Student: The target is proteasome assembly chaperone 3 from Anopheles. What is the site like?

Tutor: It is a largely hydrophobic surface of strands and neighbouring loops, and the binder is a nanobody. All the structures and binding effects we discuss are computed, not measured.

Student: The target sequence is: MVAPNFHSHLAQVEVCEVQYNIRVLKMKDSVLFYIGQDKAETFDEMAVAMPNANNGTEVLGTTIIGPPDGSGAQDLAQRLAKRLKKQVYLSLGSSVPNDRIVRPSIEKKIFDDIKNNIECF

The starting nanobody is: EVQLLESGGGEVQPGGSLRLSCAASGFIDSILAMSWYRQAPGKQREWVSTILLDWLTSYAESVKGRFTISRDNAKNTLYLQMSSLRAEDTAVYYCAALDVSKPPLPPFNYWGQGTLVTVKP

Folding the sequences together gives this model.
């Protein structure tokens, strides 16, 4: 169940014959991104990032759920927070690779979606 | 203001089971995630499990397959079903909630008093 002040948005991308869900939850002053493989969504970690209130080009980020690791969640959260100028929570499912092919395609879809549908963010 | 109250702790033999409850009350409309943490004597508090909204769950490696987190939205109650308990699971278990309407760090804004679980050798 989604709280009354939350708005959801779903995008999907297929990379190498695998479907990935990009779930966005717009909240009052923040945005949650969840990315996971369709029909195999897992929740292993979450990072938060926020822009500096005095300098929107400076972003702070940290892992708040799960072990800090090399998934790239903190870095992606920071880049999204910088792009949106908002606090961002980000969780990547375990089936979302941190590679040089699939991950960039997923990230491109996310940023293209922001560009084309900014009101959802 | 959110208030969290844990219950269900007690003494159990190795291999036994317990179910912990955490009743949430107050202004809960902004709660994004709820978690269980535990602290054994002389050790740092450690993360156990998180549920995101009512849909995705995450577990520390040490409890995967033995513990199950769940949430009853009608009762605003978080559960931790513990099975196959071991001596190292002895700890005070704490419920925590992440409120996106509060400053983003520290991320868990509300904590219960804790409930003691003792697994006898």
């Amino acid at each position: 169940m989604v709280a009354p002040n939350f708005h959801s948005h779903l995008a999907q991308v297929e990379v190498c014959e695998v479907q990935y869900n990009i779930r966005v939850l717009k909240m009052k002053d923040s945005v949650l991104f969840y990315i996971g493989q369709d029909k195999a969504e897992t929740f292993d970690e979450m990072a938060v990032a926020m822009p500096n209130a005095n300098n929107g080009t400076e972003v702070l980020g940290t892992t708040i759920i799960g072990p800090p690791d090399g998934s790239g969640a903190q870095d992606l959260a920071q880049r999204l927070a910088k792009r949106l100028k908002k606090q961002v929570y980000l969780s990547l499912g375990s089936s979302v690779p941190n590679d040089r092919i699939v991950r960039p395609s997923i990230e491109k879809k996310i940023f293209d979606d922001i560009k084309n549908n900014i009101e959802c963010f | 203001e959110v208030q969290l109250l844990e219950s269900g702790g007690g003494e159990v033999q190795p291999g036994g089971s317990l179910r912990l409850s955490c009743a949430a009350s107050g202004f809960i409309d902004s709660i994004l995630a709820m978690s269980w943490y535990r602290q054994a004597p002389g050790k740092q508090r450690e993360w156990v499990s998180t549920i995101l909204l009512d849909w995705l769950t995450s577990y520390a490696e040490s409890v995967k397959g033995r513990f199950t987190i769940s949430r009853d939205n009608a009762k605003n109650t978080l559960y931790l079903q513990m099975s196959s308990l071991r001596a190292e699971d002895t700890a005070v278990y704490y419920c925590a909630a992440l409120d996106v309407s509060k400053p983003p760090l520290p991320p868990f804004n509300y904590w219960g008093q804790g409930t003691l679980v003792t697994v006898k050798p």

Numbering runs sequentially along each chain, not by an antibody scheme. In the binder's CDR3, Leu105 rests on target Thr62 and Phe108 on target Ile65. Does Leu105→Asp + Phe108→Arg make this a better binder?

Tutor: No, it is predicted to be a worse one. Asp105 only grazes target Gln87 and Arg108 finds no lasting partner, though binder Leu32 gains contact with target Leu32. Charged groups probably substitute poorly for that nonpolar packing, but neither substitution can be blamed alone.

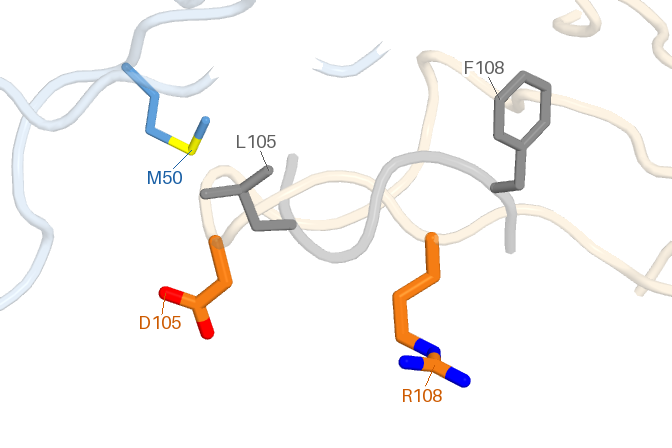
Leu105→Asp + Phe108→Arg near target Met50, with the old binder overlaid on the new pose, old side chains gray, new ones orange and target residues blue. Throughout, dashed lines are the polar contacts of just the one model drawn; only those that persist from model to model count as bonds in the text.

Student: In CDR3, Val100 touches target Met27 and Tyr89, while Ser101 has no stable contact. Is the Val100→Pro + Ser101→Ala mutant going to bind worse?

Tutor: No, better in the prediction, and it becomes the running best. Pro100 keeps both contacts and adds backbone hydrogen bonds to target Ser30 and Gln87. Binder Lys102 also forms a backbone bond to Gln87, and binder Ser30 and Leu32 reach target Phe6 and Met27 respectively, while binder Phe108 loosens from Ile65. Proline may hold the loop in a suitable shape, though this pair cannot separate the two effects.

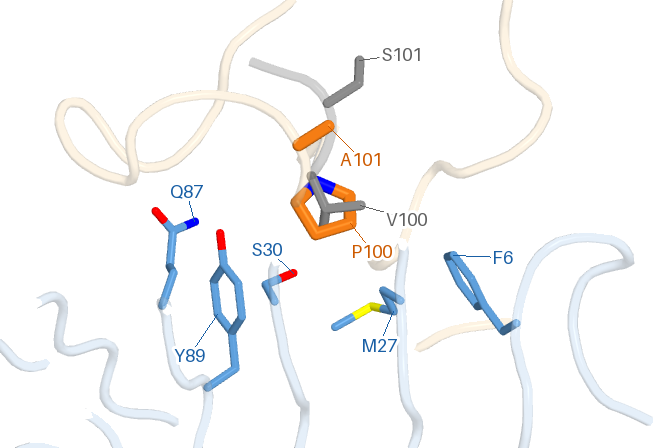
Val100→Pro + Ser101→Ala with target Phe6, Met27, Ser30, Gln87 and Tyr89.

Student: Asn109 in CDR3 makes no consistent target contact. Good or bad for binding: Asn109→His?

Tutor: Good, as computed, and it is carried forward. His109 has no consistent partner either, so the contacts don't explain the gain.

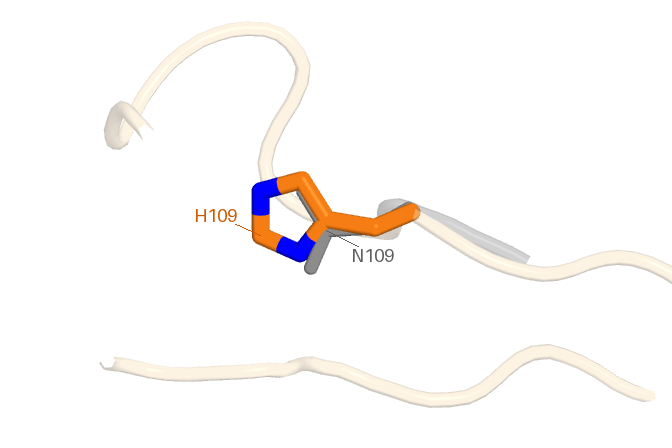
Asn109→His, with no target residue near enough to draw.

Student: Binder Leu32, in CDR1, lies against target Met27 and Tyr89. Assess whether Leu32→Tyr damages binding.

Tutor: It does; predicted binding suffers greatly. Tyrosine keeps both partners, touches target Leu32 and hydrogen-bonds to the backbone of target Leu25, while binder Leu53 leaves target Met1. Despite its added contacts, the larger ring may fit this hydrophobic patch poorly.

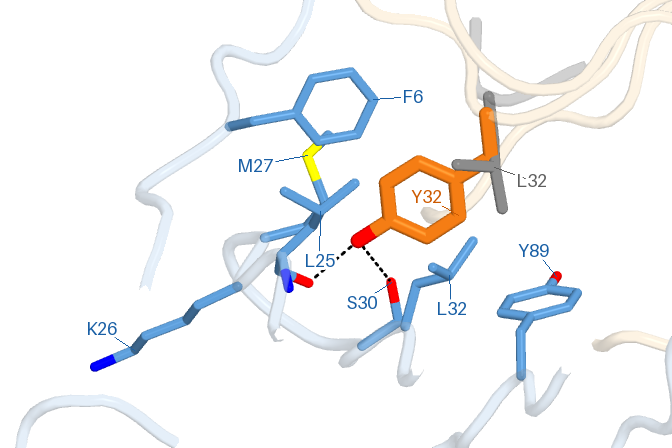
Binder Leu32→Tyr with target Leu25, Met27, Leu32 and Tyr89.

Student: Thr50 in CDR2 sits against target Phe43 and Ile65. Would Thr50→Glu be a step backward?

Tutor: Yes, modelled binding worsens sharply. Glu50 keeps only Phe43. Binder Leu32 gains target Met46, but binder Leu52 loses target Leu32, and binder Leu53 loses target Met1 and Phe6. Shielding a carboxylate from water beside nonpolar groups is probably costly.

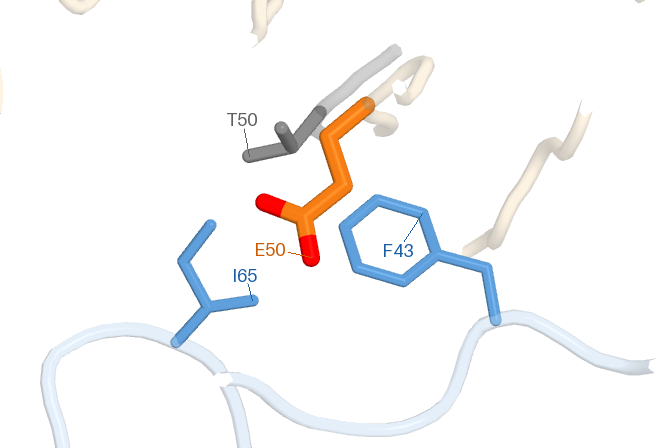
Thr50→Glu with target Phe43 and Ile65.

Student: Binder Ser30, in CDR1, touches target Phe6. Does Ser30→Ala make a better binder?

Tutor: No, it is predicted to be about the same, so serine stays. Alanine only brushes Phe6, suggesting that neither this contact nor the hydroxyl matters much.

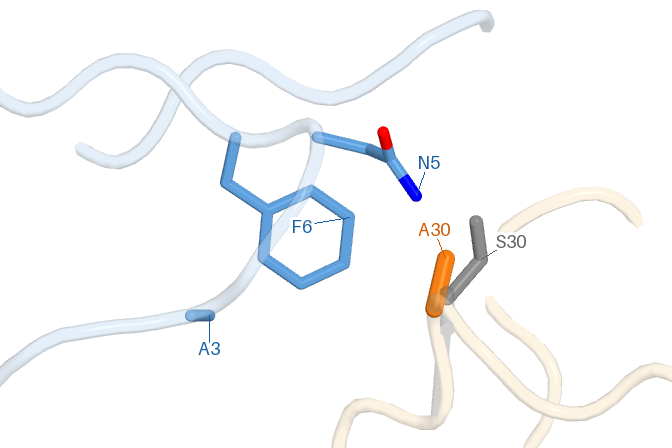
Binder Ser30→Ala with target Ala3, Asn5 and Phe6.

Student: Leu52 in CDR2 nestles against target Leu32 and Phe43. Is the Leu52→Trp mutant going to bind worse?

Tutor: Yes, far worse by prediction. Tryptophan adds target Met46 and Tyr89, and gains elsewhere include a salt bridge from binder Lys64 to target Asp44. But target Phe43 loses its packing with binder Thr50 and its backbone hydrogen bond with binder Ser58. The bulky indole likely pushes its neighbours out of place.

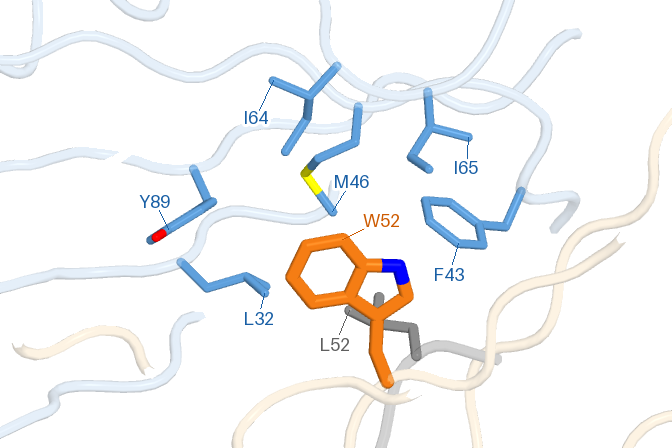
Leu52→Trp with target Leu32, Phe43, Met46 and Tyr89.

Student: Binder Pro100 touches target Met27 and Tyr89, with backbone bonds to target Ser30 and Gln87. Is the reversal Pro100→Val good or bad for binding?

Tutor: Very bad, as modelled. Valine touches target Phe6, Met27 and Tyr89, but both backbone bonds vanish, as does binder Lys102's. This isolates position 100 and supports the idea that proline's ring, by restricting backbone rotation, sets the loop's shape.

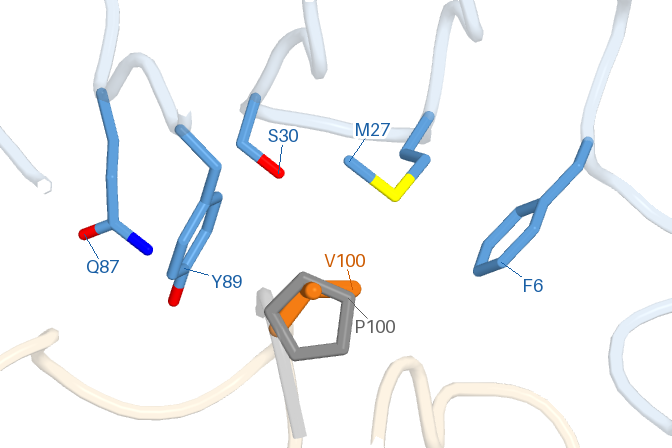
Pro100→Val with target Phe6, Met27, Ser30, Gln87 and Tyr89.

Student: In the running best, Pro100 has those same contacts, and Phe108 just skims target Ile65. Assess whether Pro100→Leu + Phe108→Val damages binding.

Tutor: It does; computed binding suffers badly, and the binder shifts on the target. Leu100 keeps Met27 and Tyr89 without the backbone bonds, Val108 has no stable partner, and binder Leu32 trades target Met27 and Tyr89 for target Leu32. Losing proline is a plausible cause, but Val108 may contribute.

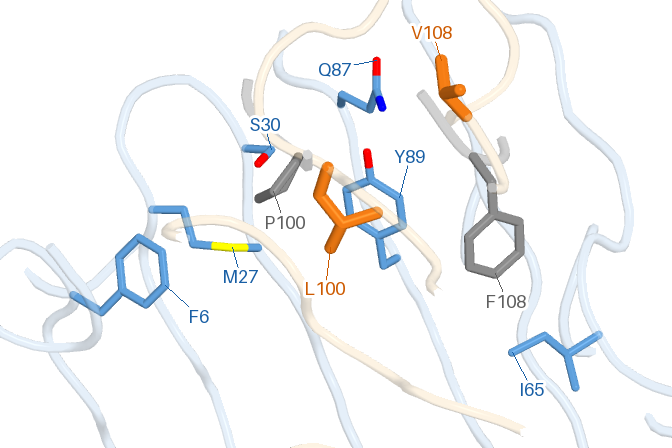
Pro100→Leu + Phe108→Val with target Met27, Ser30, Ile65, Gln87 and Tyr89.

Student: Beside binder Pro100 and its backbone bonds, Ala101 lightly brushes target Asp29. Would Pro100→Val + Ala101→Ser be a step backward?

Tutor: Yes, a large one in the prediction. Val100 keeps target Met27 and Tyr89, Ser101 has no lasting contact, and the backbone bonds at binder positions 100 and 102 disappear. Restoring serine apparently cannot make up for the missing proline.

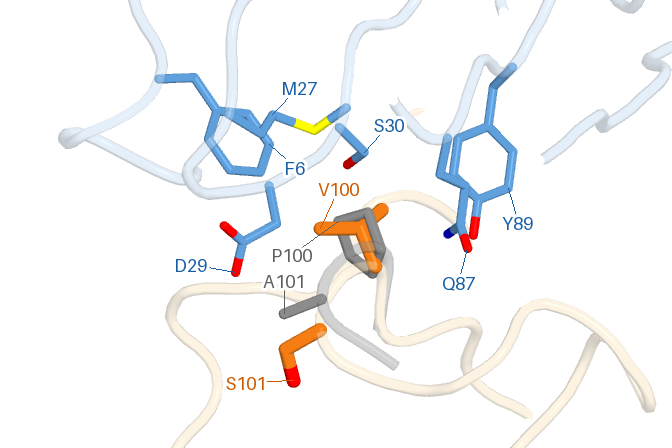
Pro100→Val + Ala101→Ser with target Met27, Asp29, Ser30, Gln87 and Tyr89.

Student: Thr57 in CDR2 hardly reaches target Phe43. Does Thr57→Ala improve the binder?

Tutor: Yes, it is predicted to, and this mutant becomes the running best. Ala57 also hardly reaches Phe43, but binder Trp55 gains target Glu41, binder Leu56 gains target Thr42, and the two chains' Leu32 residues meet. Binder Leu53 loses target Phe6, and Pro100 gives up target Gln87 and Tyr89. The benefit seems indirect: a smaller side chain may let CDR2 settle closer.

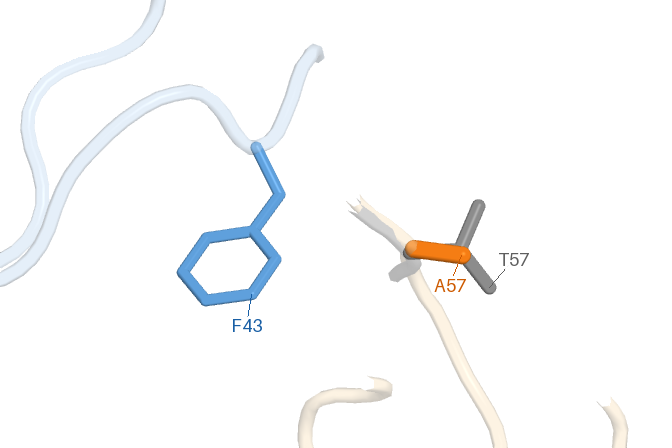
Thr57→Ala with target Phe43.

Student: Binder Pro100 now touches target Met27 and keeps its backbone bond to target Ser30. Is Pro100→Leu going to bind worse?

Tutor: Yes, worse as computed. Leucine retains that bond and touches target Phe6, Met27, Ser30 and Tyr89. CDR1 contacts rearrange, with binder Asp29 gaining target Asn5 and binder Leu32 losing target Met27. Proline's advantage therefore seems to extend beyond one hydrogen bond, perhaps to how the loops sit together.

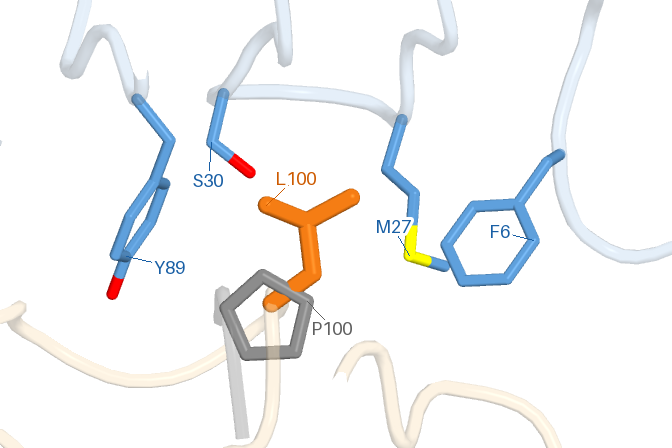
Pro100→Leu with target Phe6, Met27, Ser30 and Tyr89.

Student: Leu56 in CDR2 contacts target Tyr34, Glu41, Thr42 and Phe43; Pro104 in CDR3 contacts target Val48, Met50 and Gln87. Good or bad: Leu56→Trp + Pro104→Tyr?

Tutor: Bad for predicted binding. Trp56 loses Thr42, and neighbouring Trp55 loses target Arg23 and Tyr34. Tyr104 keeps Val48 and Met50, reaches target Thr62 and makes a backbone bond to Gln87. Crowding in CDR2 is plausible, but either substitution could be responsible.

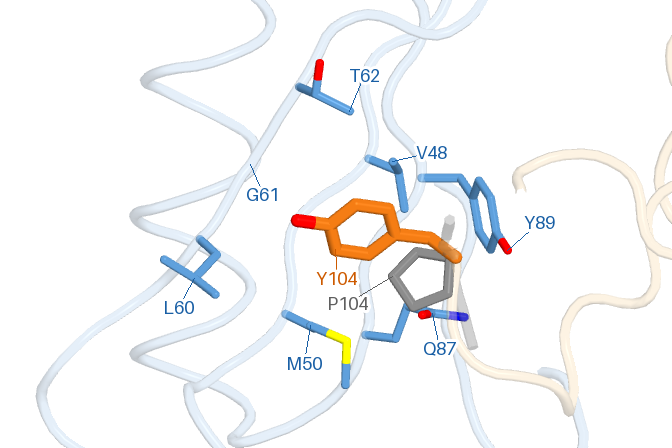
Pro104→Tyr with target Val48, Met50, Thr62 and Gln87.

Student: With Ala57 in place, binder Pro100 still engages target Met27 and Ser30. Assess whether Pro100→Val damages binding here.

Tutor: It does; modelled binding suffers. Valine touches target Met27 and Tyr89 but lacks the backbone bond, and CDR1 loses contacts with target Phe6, Met27 and Leu32. That again fits a shaping role for proline.

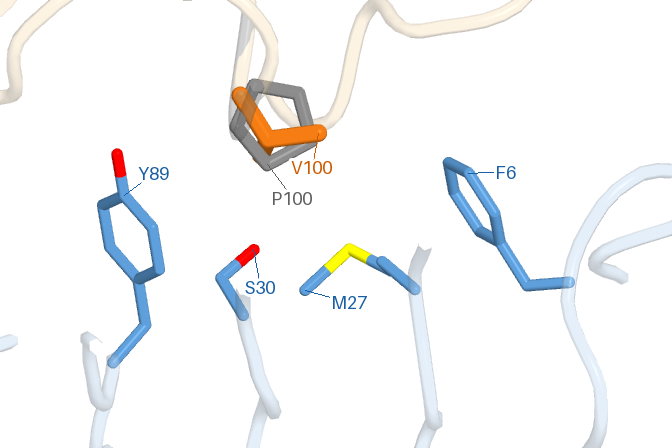
Pro100→Val with target Phe6, Met27, Ser30 and Tyr89.

Student: Binder Ser30 still rests on target Phe6 in the running best. Would Ser30→Arg be a step backward?

Tutor: No, the prediction is more like standing still, and serine remains. Arginine lies against target Asn5 instead, and binder Asp29 hydrogen-bonds to that residue. This position probably has room for quite different side chains.

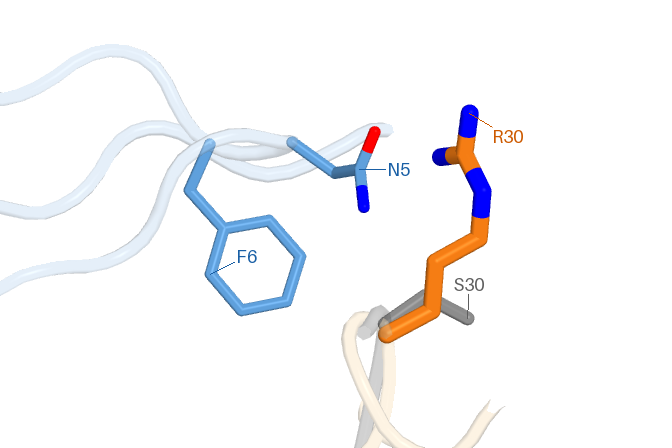
Binder Ser30→Arg with target Asn5 and Phe6.

Student: Ser58 in CDR2 touches target Phe43 and hydrogen-bonds to its backbone. Does Ser58→Trp make a better binder?

Tutor: No, a much worse one is predicted. Tryptophan touches target Thr42 and Phe43, but the hydrogen bond goes and the binder repositions. Binder Leu52 loses Phe43, and binder Trp55 loses target Tyr34 while gaining target Leu25. The spot seems to suit a small hydrogen-bonding group.

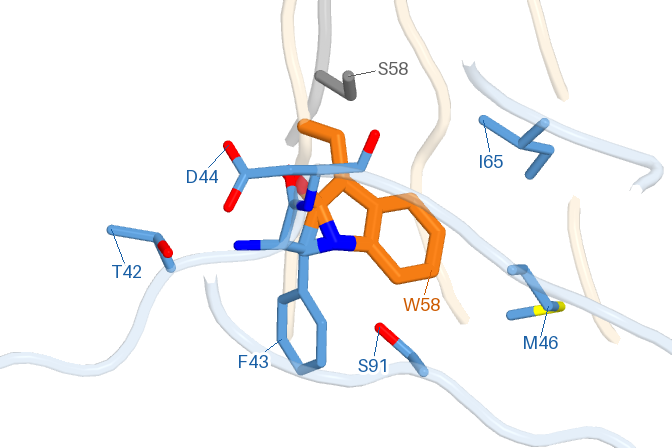
Ser58→Trp with target Thr42, Phe43 and Asp44.

Student: Binder Pro104 lies against target Val48, Met50 and Gln87. Is the Pro104→Leu mutant going to bind worse?

Tutor: Yes, it is expected to. Leucine touches target Val48, Ala49 and Met50 and makes a backbone bond to Gln87, but binder Leu105 leaves target Thr62 and the two Leu32 residues part. Proline may help shape CDR3 here too.

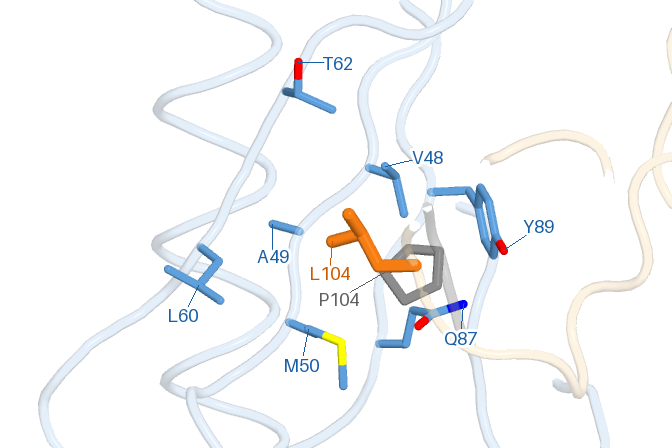
Pro104→Leu with target Val48, Ala49, Met50, Thr62 and Gln87.

Student: Which design is best overall?

Tutor: The one carrying Thr57→Ala + Val100→Pro + Ser101→Ala + Asn109→His. It is predicted to bind far better than the start, with a confidently modelled interface.

Its sequence is: EVQLLESGGGEVQPGGSLRLSCAASGFIDSILAMSWYRQAPGKQREWVSTILLDWLASYAESVKGRFTISRDNAKNTLYLQMSSLRAEDTAVYYCAALDPAKPPLPPFHYWGQGTLVTVKP

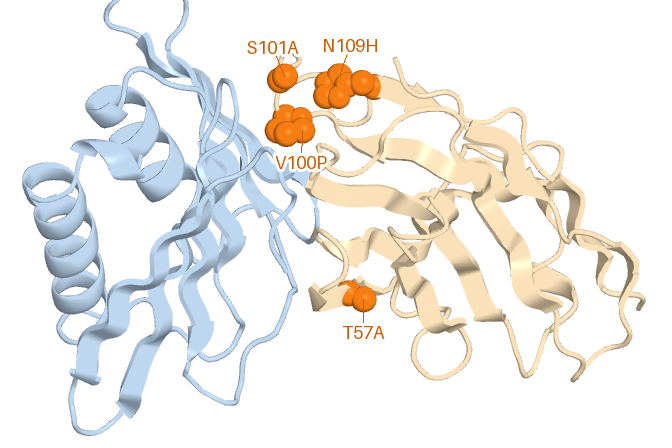
The whole final complex, with the target pale blue, the binder pale orange and side chains that differ from the start as orange spheres.

Student: So what does this target want from a binder?

Tutor: The predictions favor moderately sized hydrophobic side chains on its nonpolar surface: binder Leu32 against target Met27, Leu32 and Tyr89, and binder Leu52 against target Leu32 and Phe43. Around Phe43, they favor the binder's uncharged Thr50, small Ala57 and hydrogen-bonding Ser58, with Trp55 and Leu56 covering target Tyr34 and Glu41.

In CDR3, they favor proline at 100, beside target Met27 and Ser30, and at 104, beside target Val48 and Met50. Binder Leu98, Leu105, Pro107 and Phe108 supply further nonpolar packing, and Lys102 a backbone bond to target Gln87. Binder His109 is favored for no visible reason, while binder position 30 tolerates alanine or arginine.

They disfavor charge at binder position 50 or at 105 and 108 together, large aromatics at 32, 52 and 58, and the tested replacements of Pro100 and Pro104. A larger side chain often touches more of this target while its neighbours lose their hold, so judge each substitution across the whole interface.